Q: The target is a MarR family winged helix-turn-helix transcriptional regulator from Vibrio.

Target sequence: MNRNSLEQQIAHLTQSIRENISKDLIKRGITLTFYQSLVLFRVAEKTPCTAHDVVVTTKKDKAQITRLVNDLIAIGYLDREPNPADKRQLLLTLTAEGQECYEEIRAIRQKISEKMTQGIAPEQQQQMLSWIQVMENNLSH

Starting minibinder sequence: SLEELEREAMEAAQRFIEKYATPEEREKQRELLKKGREEYLWGAAFLFDDYIDNFDPDEVSPEFIRLLKEARRKAVKYLRAAA

Predicted complex (target, then binder):
């Protein structure tokens, strides 16, 4: 009956989440790819934010993150600004248009989170988050 | 028209997929086509996002990039209009 490991089932769920997010982006007229939308979301959620911060949280290589950031700047959703605390370092910030797009992405992600947890009690959701944290810690080192 | 957008999206998507997709990806898209053109184009849009987000610019031709971006653009345009 079930021939998939837990790891394979988590990968399948992850792909389903990605597809639901991408579908809603398209329906709302947001032209970003999935990872462009993820980068914008990560920058909005981390203050202050550097490209390195995005590399760490997405597990994509630096060259790919640089390209995604450049795409978002070209679209007009991000800017680079000098870090007042360290002028060698550049910070990523959202433009006004980027902020509006982020708010739509946040709403999409909230809706999908609510949909996927239907039928799961809040206590069980907290237990699931705990198990995910354990699994992530086991894979860190 | 919506029919014209669908036709353009299908043509561009099939051109890219036939030329560049793996055998496994082509088979998945054939199964989706059995469900209809809209389902095919959703699957194609997800595949194109994956390619756009992950290609190595040093390992692909300008033609690959051009056809990929055009196919994605047309698929998204149709899918938004059909929603």
């Amino acid at each position: 009956m079930n021939r998939n490991s837990l790891e394979q089932q988590i990968a399948h769920l992850t792909q389903s989440i990605r597809e639901n997010i991408s579908k809603d982006l398209i329906k709302r007229g947001i032209t970003l790819t999935f990872y462009q939308s993820l980068v914008l979301f990560r920058v909005a959620e981390k203050t202050p934010c550097t490209a390195h911060d995005v590399v760490v949280t997405t597990k994509k290589d630096k060259a790919q993150i640089t390209r995604l950031v450049n795409d978002l700047i070209a679209i007009g959703y991000l800017d680079r600004e000098p870090n007042p605390a360290d002028k060698r370092q550049l910070l990523l910030t959202l433009t006004a248009e980027g902020q509006e797009c982020y708010e739509e992405i946040r709403a999409i992600r909230q809706k999908i989170s609510e949909k996927m947890t239907q039928g799961i009690a809040p206590e069980q959701q907290q237990q699931m988050l705990s198990w995910i944290q354990v699994m992530e810690n086991n894979l860190s080192h | 028209s919506l029919e014209e957008l669908e036709r353009e999206a299908m043509e561009a998507a099939q051109r890219f997929i036939e030329k560049y997709a793996t055998p496994e990806e082509r088979e998945k898209q054939r199964e989706l086509l059995k469900k209809g053109r809209e389902e095919y184009l959703w699957g194609a849009a997800f595949l194109f996002d994956d390619y756009i987000d992950n290609f190595d610019p040093d390992e692909v031709s300008p033609e690959f990039i051009r056809l990929l971006k055009e196919a994605r653009r047309k698929a998204v345009k149709y899918l938004r209009a059909a929603a």

All structures and binding outcomes here are computed predictions, not laboratory measurements.

The first mutant changes the binder's third helix: F to I at position 46, D to S at 49 and D to E at 53. On the target, F46 rests against E19, S22 and K23, D49 touches T33, and D53 hydrogen-bonds to T33 and the Y35 backbone. What happens?

A: The combination is predicted to be very harmful. No reliable binding arrangement emerges, so the loss cannot be traced to one substitution.

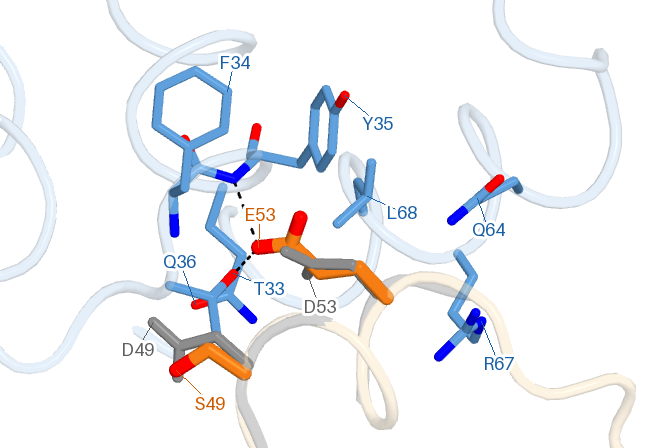
D to E at 53 and D to S at 49 near target T33 and Y35, with old side chains gray, new ones orange and target residues blue. Dashes in these pictures mark polar contacts in a single prediction; some don't hold up in repeat predictions, and the text doesn't count them.

Q: What about D to W at position 53, F to W at 55 and R to Y at 72? D53 bonds to target T33 and Y35, F55 lies against target R67, and R72 hydrogen-bonds to the target backbone at T31 and L32.

A: These are also predicted to be very harmful, leaving the binder's placement uncertain. Added bulk or lost hydrogen bonds could be responsible.

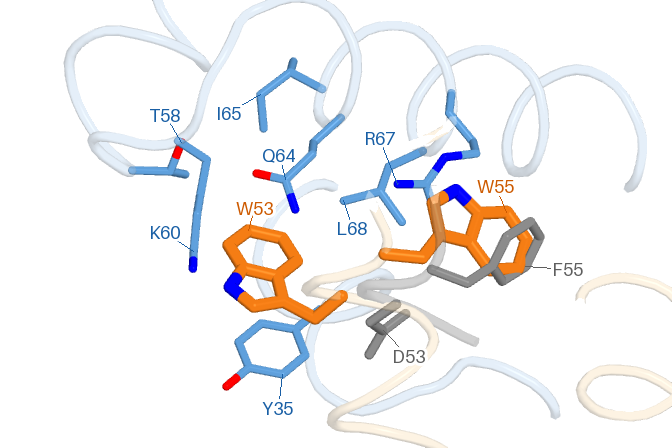
D to W at 53 and F to W at 55, with target Y35, K60, Q64 and R67.

Q: How about D to N at position 49, which touches target T33, with P to R at 57, a loop residue without a stable target contact?

A: This pair is predicted to be helpful, and the mutant becomes the parent. N49 keeps the T33 contact and adds a hydrogen bond to target S22, while R57 grazes target R67. The new bond may contribute, but neither substitution is tested alone.

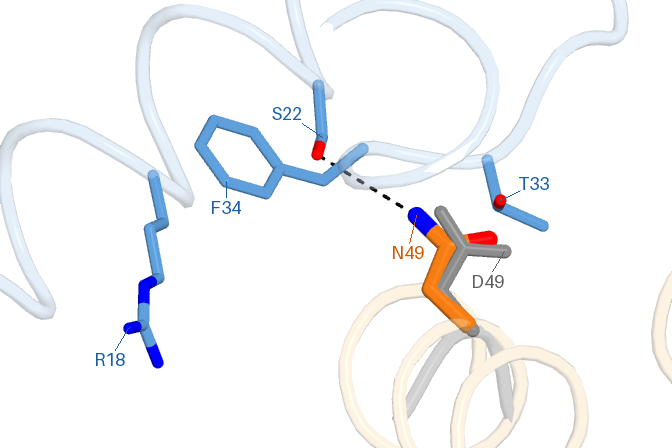
D to N at 49, with target R18, S22, T33 and F34.

Q: And F to H at position 46, where the ring covers target E19, S22 and K23?

A: It is predicted to be very harmful. H46 keeps only E19, and hydrogen bonds from N49 to target S22 and from the N54 backbone to target Q64 disappear. The smaller, more polar ring probably covers this stretch of helix less well.

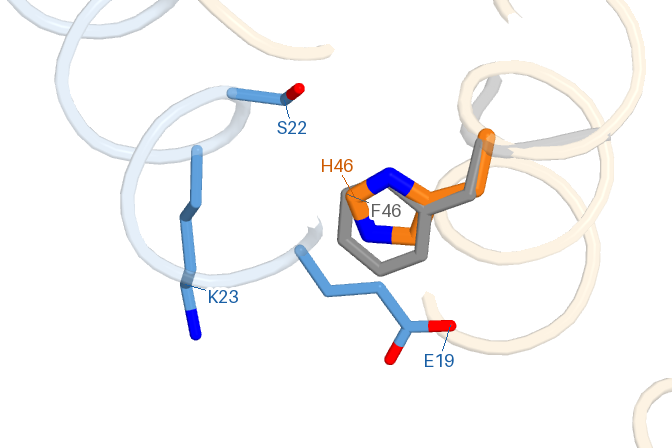
F to H at 46, with target E19, S22 and K23.

Q: A45 on the binder just brushes target I26. What does A to V at position 45 do?

A: Valine is predicted to be harmful. It makes no closer contact with I26, while W42 loses its packing on target K27 and D53 its packing on target T33. A branched side chain may nudge the helix out of place.

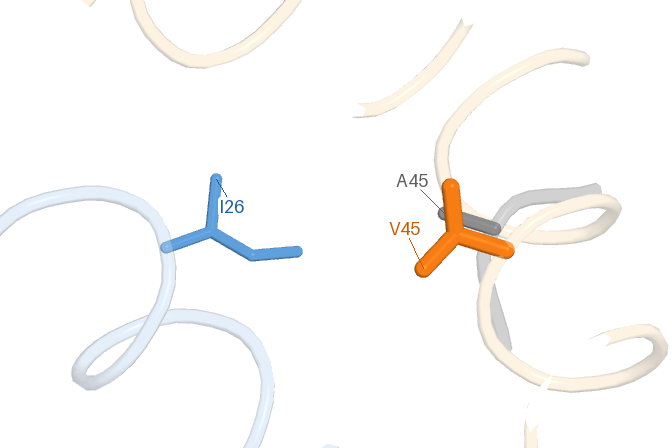
A to V at 45, beside target I26.

Q: Consider I to T at position 52, R to H at 72 and L to A at 79. On the target, I52 touches T33 and bonds through its backbone to R67, R72 bonds to the T31 and L32 backbone, and L79 grazes I26.

A: Together they are predicted to be very harmful. T52 and A79 retain the old contacts, but H72 only skims target T33. Its lost backbone bonds are a plausible cause, though the other substitutions may share the blame.

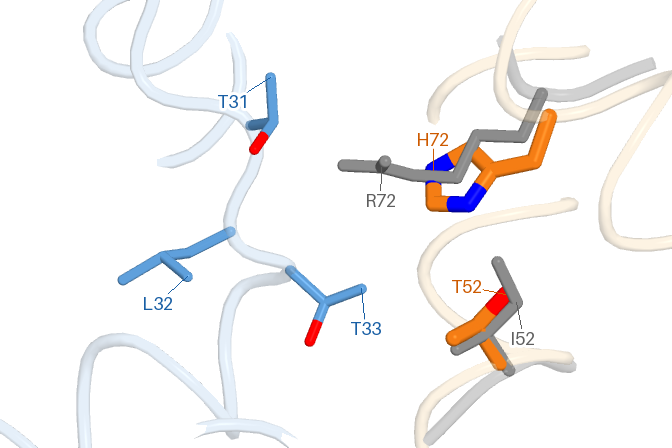
I to T at 52 and R to H at 72, with target T31, L32 and T33.

Q: What of W to Y at position 42 with R to Y at 72? W42 lies across target K23, I26 and K27, and R72 holds the target's T31 and L32 backbone.

A: This mutant is predicted to be very harmful too. Both tyrosines touch the target only lightly, and new bonds from N49 and D53 to the target's F34 backbone do not compensate. The loss of arginine's bonds is again a suspect.

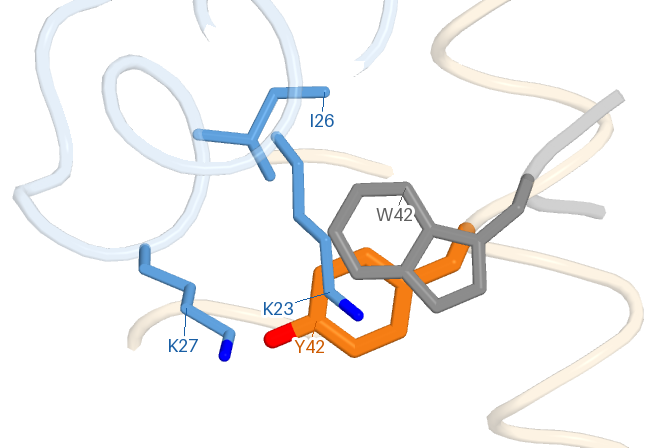
W to Y at 42, with target K23, I26 and K27.

Q: Suppose the substitutions are R to K at position 72, which bonds to target T31 and L32, and A to K at 83, which rests on target K27?

A: The two lysines are predicted to be very harmful. K72 bonds only to T31, and K83 hardly reaches K27. Arginine's broad guanidinium group probably bridges two backbone carbonyls better than lysine's amine, although K83 also puts like charges close together.

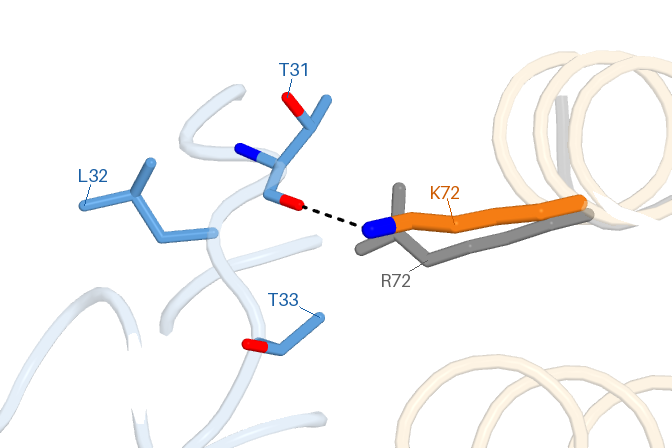
R to K at 72, with target T31, L32 and T33.

Q: How does L to I at position 79 fare, where leucine grazes target I26?

A: Though chemically modest, it is predicted to be very harmful. I79 packs more closely on I26, while N49 loses its bond to target S22. These contacts do not explain so large a drop.

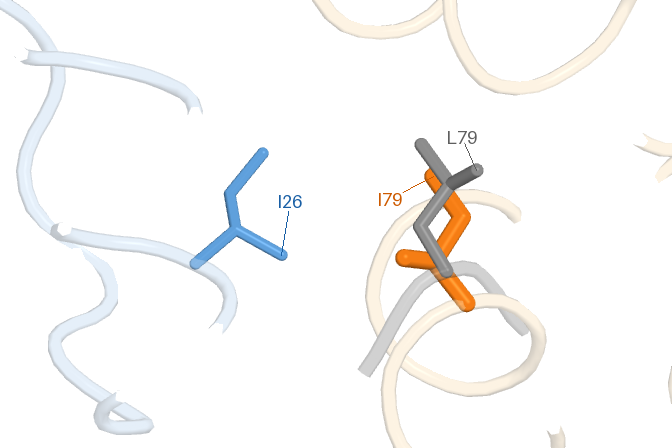
L to I at 79, beside target I26.

Q: What about I to K at position 52 with R to H at 80? I52 contacts target T33 and R67, and R80 leans on target G29.

A: The pair is predicted to be harmless but brings no gain, so the parent stays. K52 keeps the old contacts, and H80 adds hydrogen bonds to the target backbone at I26, K27 and G29. N54 loses its backbone bond to target Q64, so gains and losses may cancel.

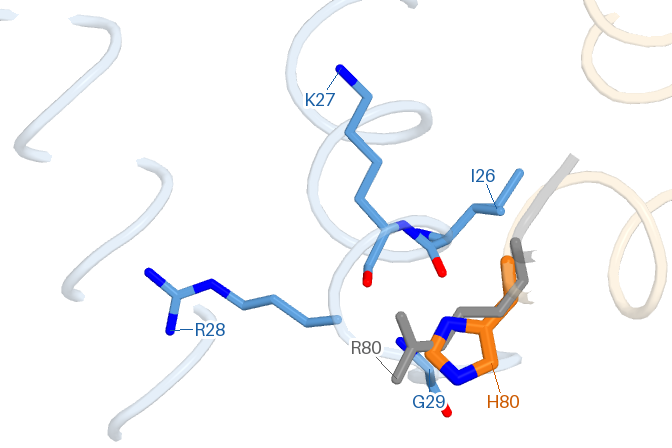
R to H at 80, with target I26, K27, R28 and G29.

Q: Take W to F at position 42, N to E at 49 and A to E at 81. W42 covers target K23, I26 and K27, N49 contacts target S22 and T33, and A81 has no lasting target contact.

A: This set is predicted to be very harmful. F42 loses K27, E49 adds contacts with target F34, and E81 stays clear of the target. Farther along, N54 loses its backbone bond to target Q64 and F55 its packing on target R67, so the longer side chain at 49 may unsettle its neighbours.

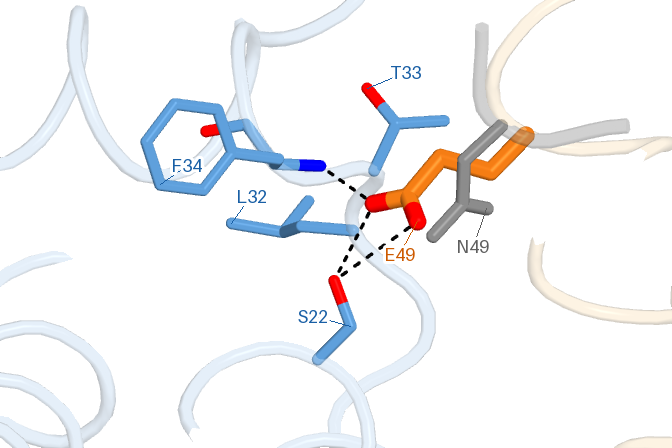
N to E at 49, with target S22, L32, T33 and F34.

Q: And R to H at position 80 alone, where arginine leans on target G29?

A: By itself it is predicted to be helpful, and this mutant is the new parent. H80 keeps the packing and bonds to the target backbone at I26, K27 and G29. Histidine seems to fit the exposed backbone where this helix ends. The result also suggests that lysine at 52 offset the benefit earlier.

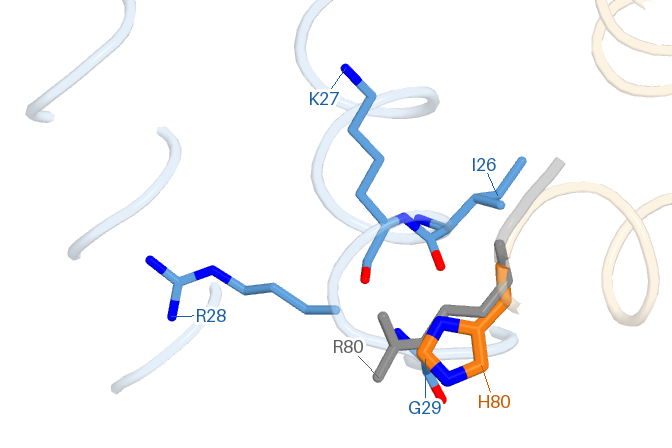
R to H at 80, with target I26, K27, R28 and G29.

Q: What follows from W to Y at position 42, over target K23, I26 and K27, plus V to L at 76, against target I26?

A: That combination is predicted to be harmful. Y42 keeps all three contacts, L76 also reaches target T31, and salt bridges form to target E19 and K23. However, R72 loses its bond to target L32 and N49 its bond to target S22. The larger leucine may crowd the loop that R72 holds.

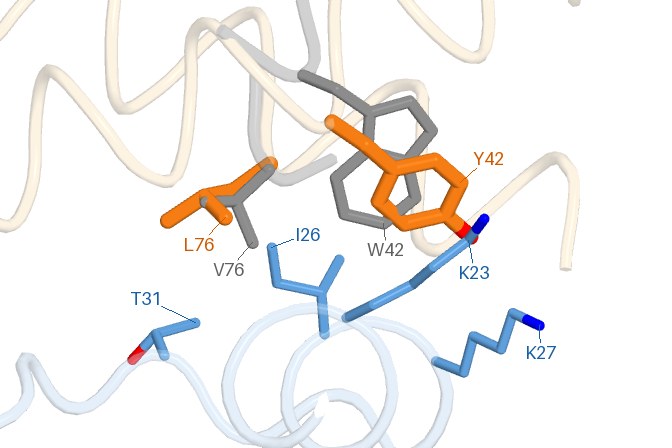
W to Y at 42 and V to L at 76, with target K23, I26, K27 and T31.

Q: How about D to F at position 53 and F to Y at 55? D53 bonds to target T33 and Y35, and F55 contacts target R67.

A: They are predicted to be harmful. F53 packs against target Y35, K60, Q64 and L68, with backbone bonds to Q64 and R67, and Y55 adds a bond to R67. Aspartate's bonds are gone, which may outweigh these gains.

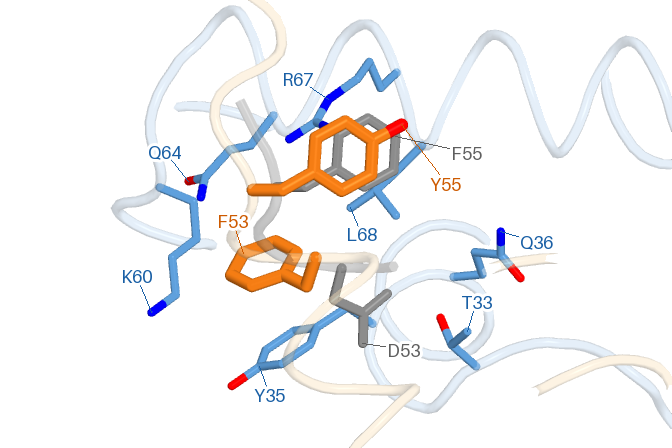
D to F at 53 and F to Y at 55, with target Y35, K60, Q64, R67 and L68.

Q: What does D to F at position 53 do alone, replacing the residue bonded to target T33 and Y35?

A: It is still predicted to be harmful, so Y55 is not needed to explain the previous loss. F53 makes the same contacts, and D50 gains a bond to target Y35. In this parent, the packing apparently does not make up for the lost polar bonds near T33.

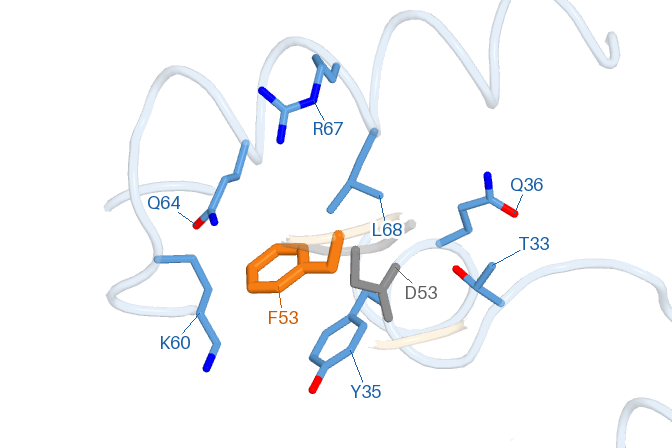
D to F at 53, with target T33, Y35, K60, Q64 and L68.

Q: Now take W to Y at position 42, N to D at 49 and D to F at 53. On the target, W42 covers K23, I26 and K27, N49 contacts S22 and T33, and D53 bonds to T33 and Y35.

A: Together these are predicted to be helpful, and the mutant becomes the parent. Y42 rests on target K23 and I26, F53 packs as before, and D49 trades the S22 bond for one to the target's F34 backbone. Bonds also form from F46, D50 and N54 to target R18, Y35 and Q64, respectively. D49 may replace the polar anchor that D53 provided, making the ring worthwhile, though no mutant separates its effect from that of Y42.

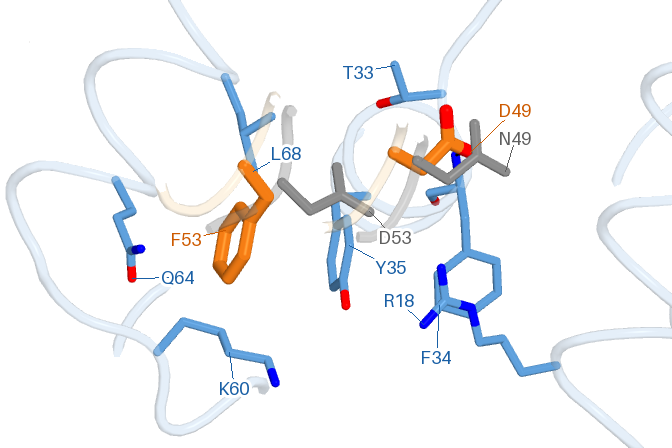
D to F at 53 and N to D at 49, with target T33, F34, Y35, K60, Q64 and L68.

Q: What about D to Y at position 49, where aspartate touches target T33 and bonds to the F34 backbone?

A: Tyrosine is predicted to be very harmful. It packs on target S22, L25, T33 and F34, but the binder shifts. F46 loses its bond to target R18 and its packing on K23, and D50 loses its bond to target Y35. The ring is probably too bulky here.

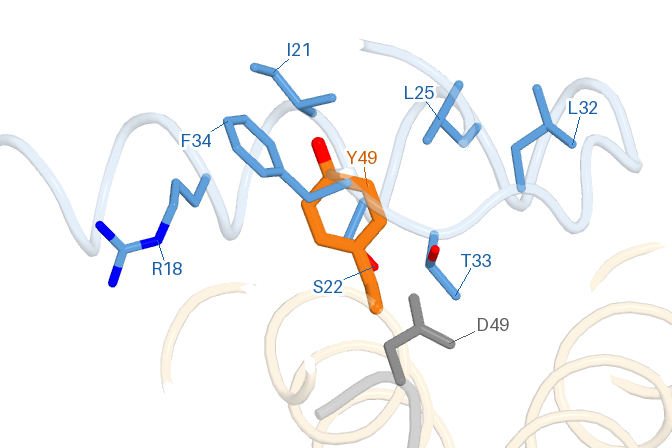
D to Y at 49, with target S22, L25, T33 and F34.

Q: And E to D at position 39, D to V at 50 and R to V at 72? On the target, E39 grazes K23, D50 forms a salt bridge with R18 and bonds to Y35, and R72 holds the T31 to T33 loop.

A: These are predicted to be very harmful, and no dependable complex is modelled. Valine cannot make the side-chain bonds of D50 or R72, a likely cause, though the individual effects are unknown.

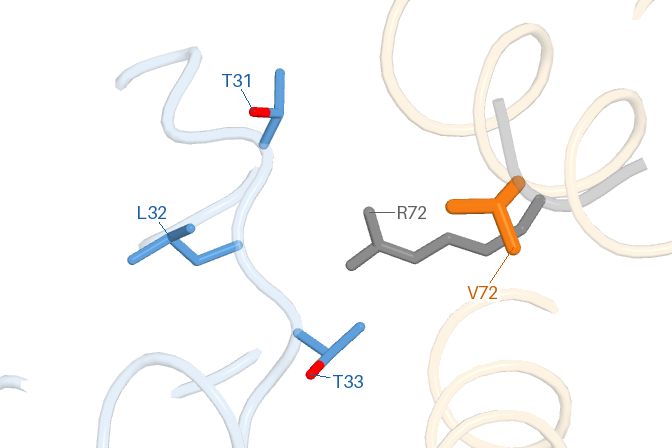
R to V at 72, with target T31, L32 and T33.

Q: Which design is best overall?

A: It is the parent that differs from the start by Y42, F53, R57 and H80, with position 49 back to D. It is predicted to bind far better than the starting design, with a confidently modelled interface.

Final sequence: SLEELEREAMEAAQRFIEKYATPEEREKQRELLKKGREEYLYGAAFLFDDYIFNFDRDEVSPEFIRLLKEARRKAVKYLHAAA

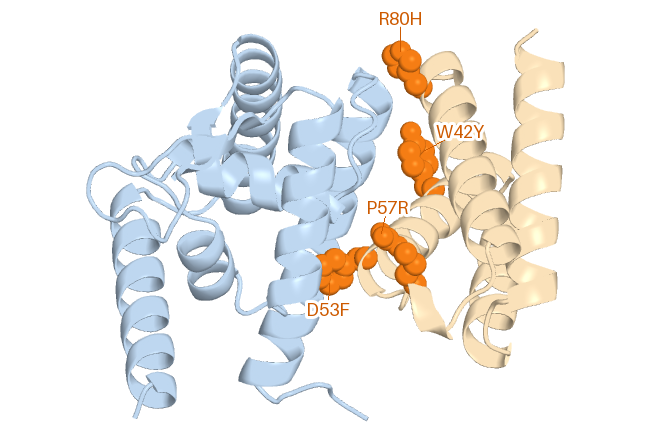
The final complex, with the target pale blue, the binder pale orange and side chains that differ from the start as orange spheres.

Q: What does this target want from a binder?

A: The predictions favor aromatic side chains at binder positions 42 and 46 over the target helix from E19 to I26, with V76 and L79 against target I26. They favor hydrogen bonds to exposed target backbone, from H80 at K27 and G29, R72 at T31 and L32, and D49 at F34. D50 supplies an acid for target R18. Phenylalanine at 53, against target Y35, K60, Q64 and L68, is favored only in company with D49 and Y42.

They disfavor histidine at 46, a bulky ring at 49, valine at 45 and isoleucine at 79. Every mutant replacing R72 is predicted to be much worse, although each carries other substitutions too. Extra contacts tend to be a poor trade when they cost existing hydrogen bonds.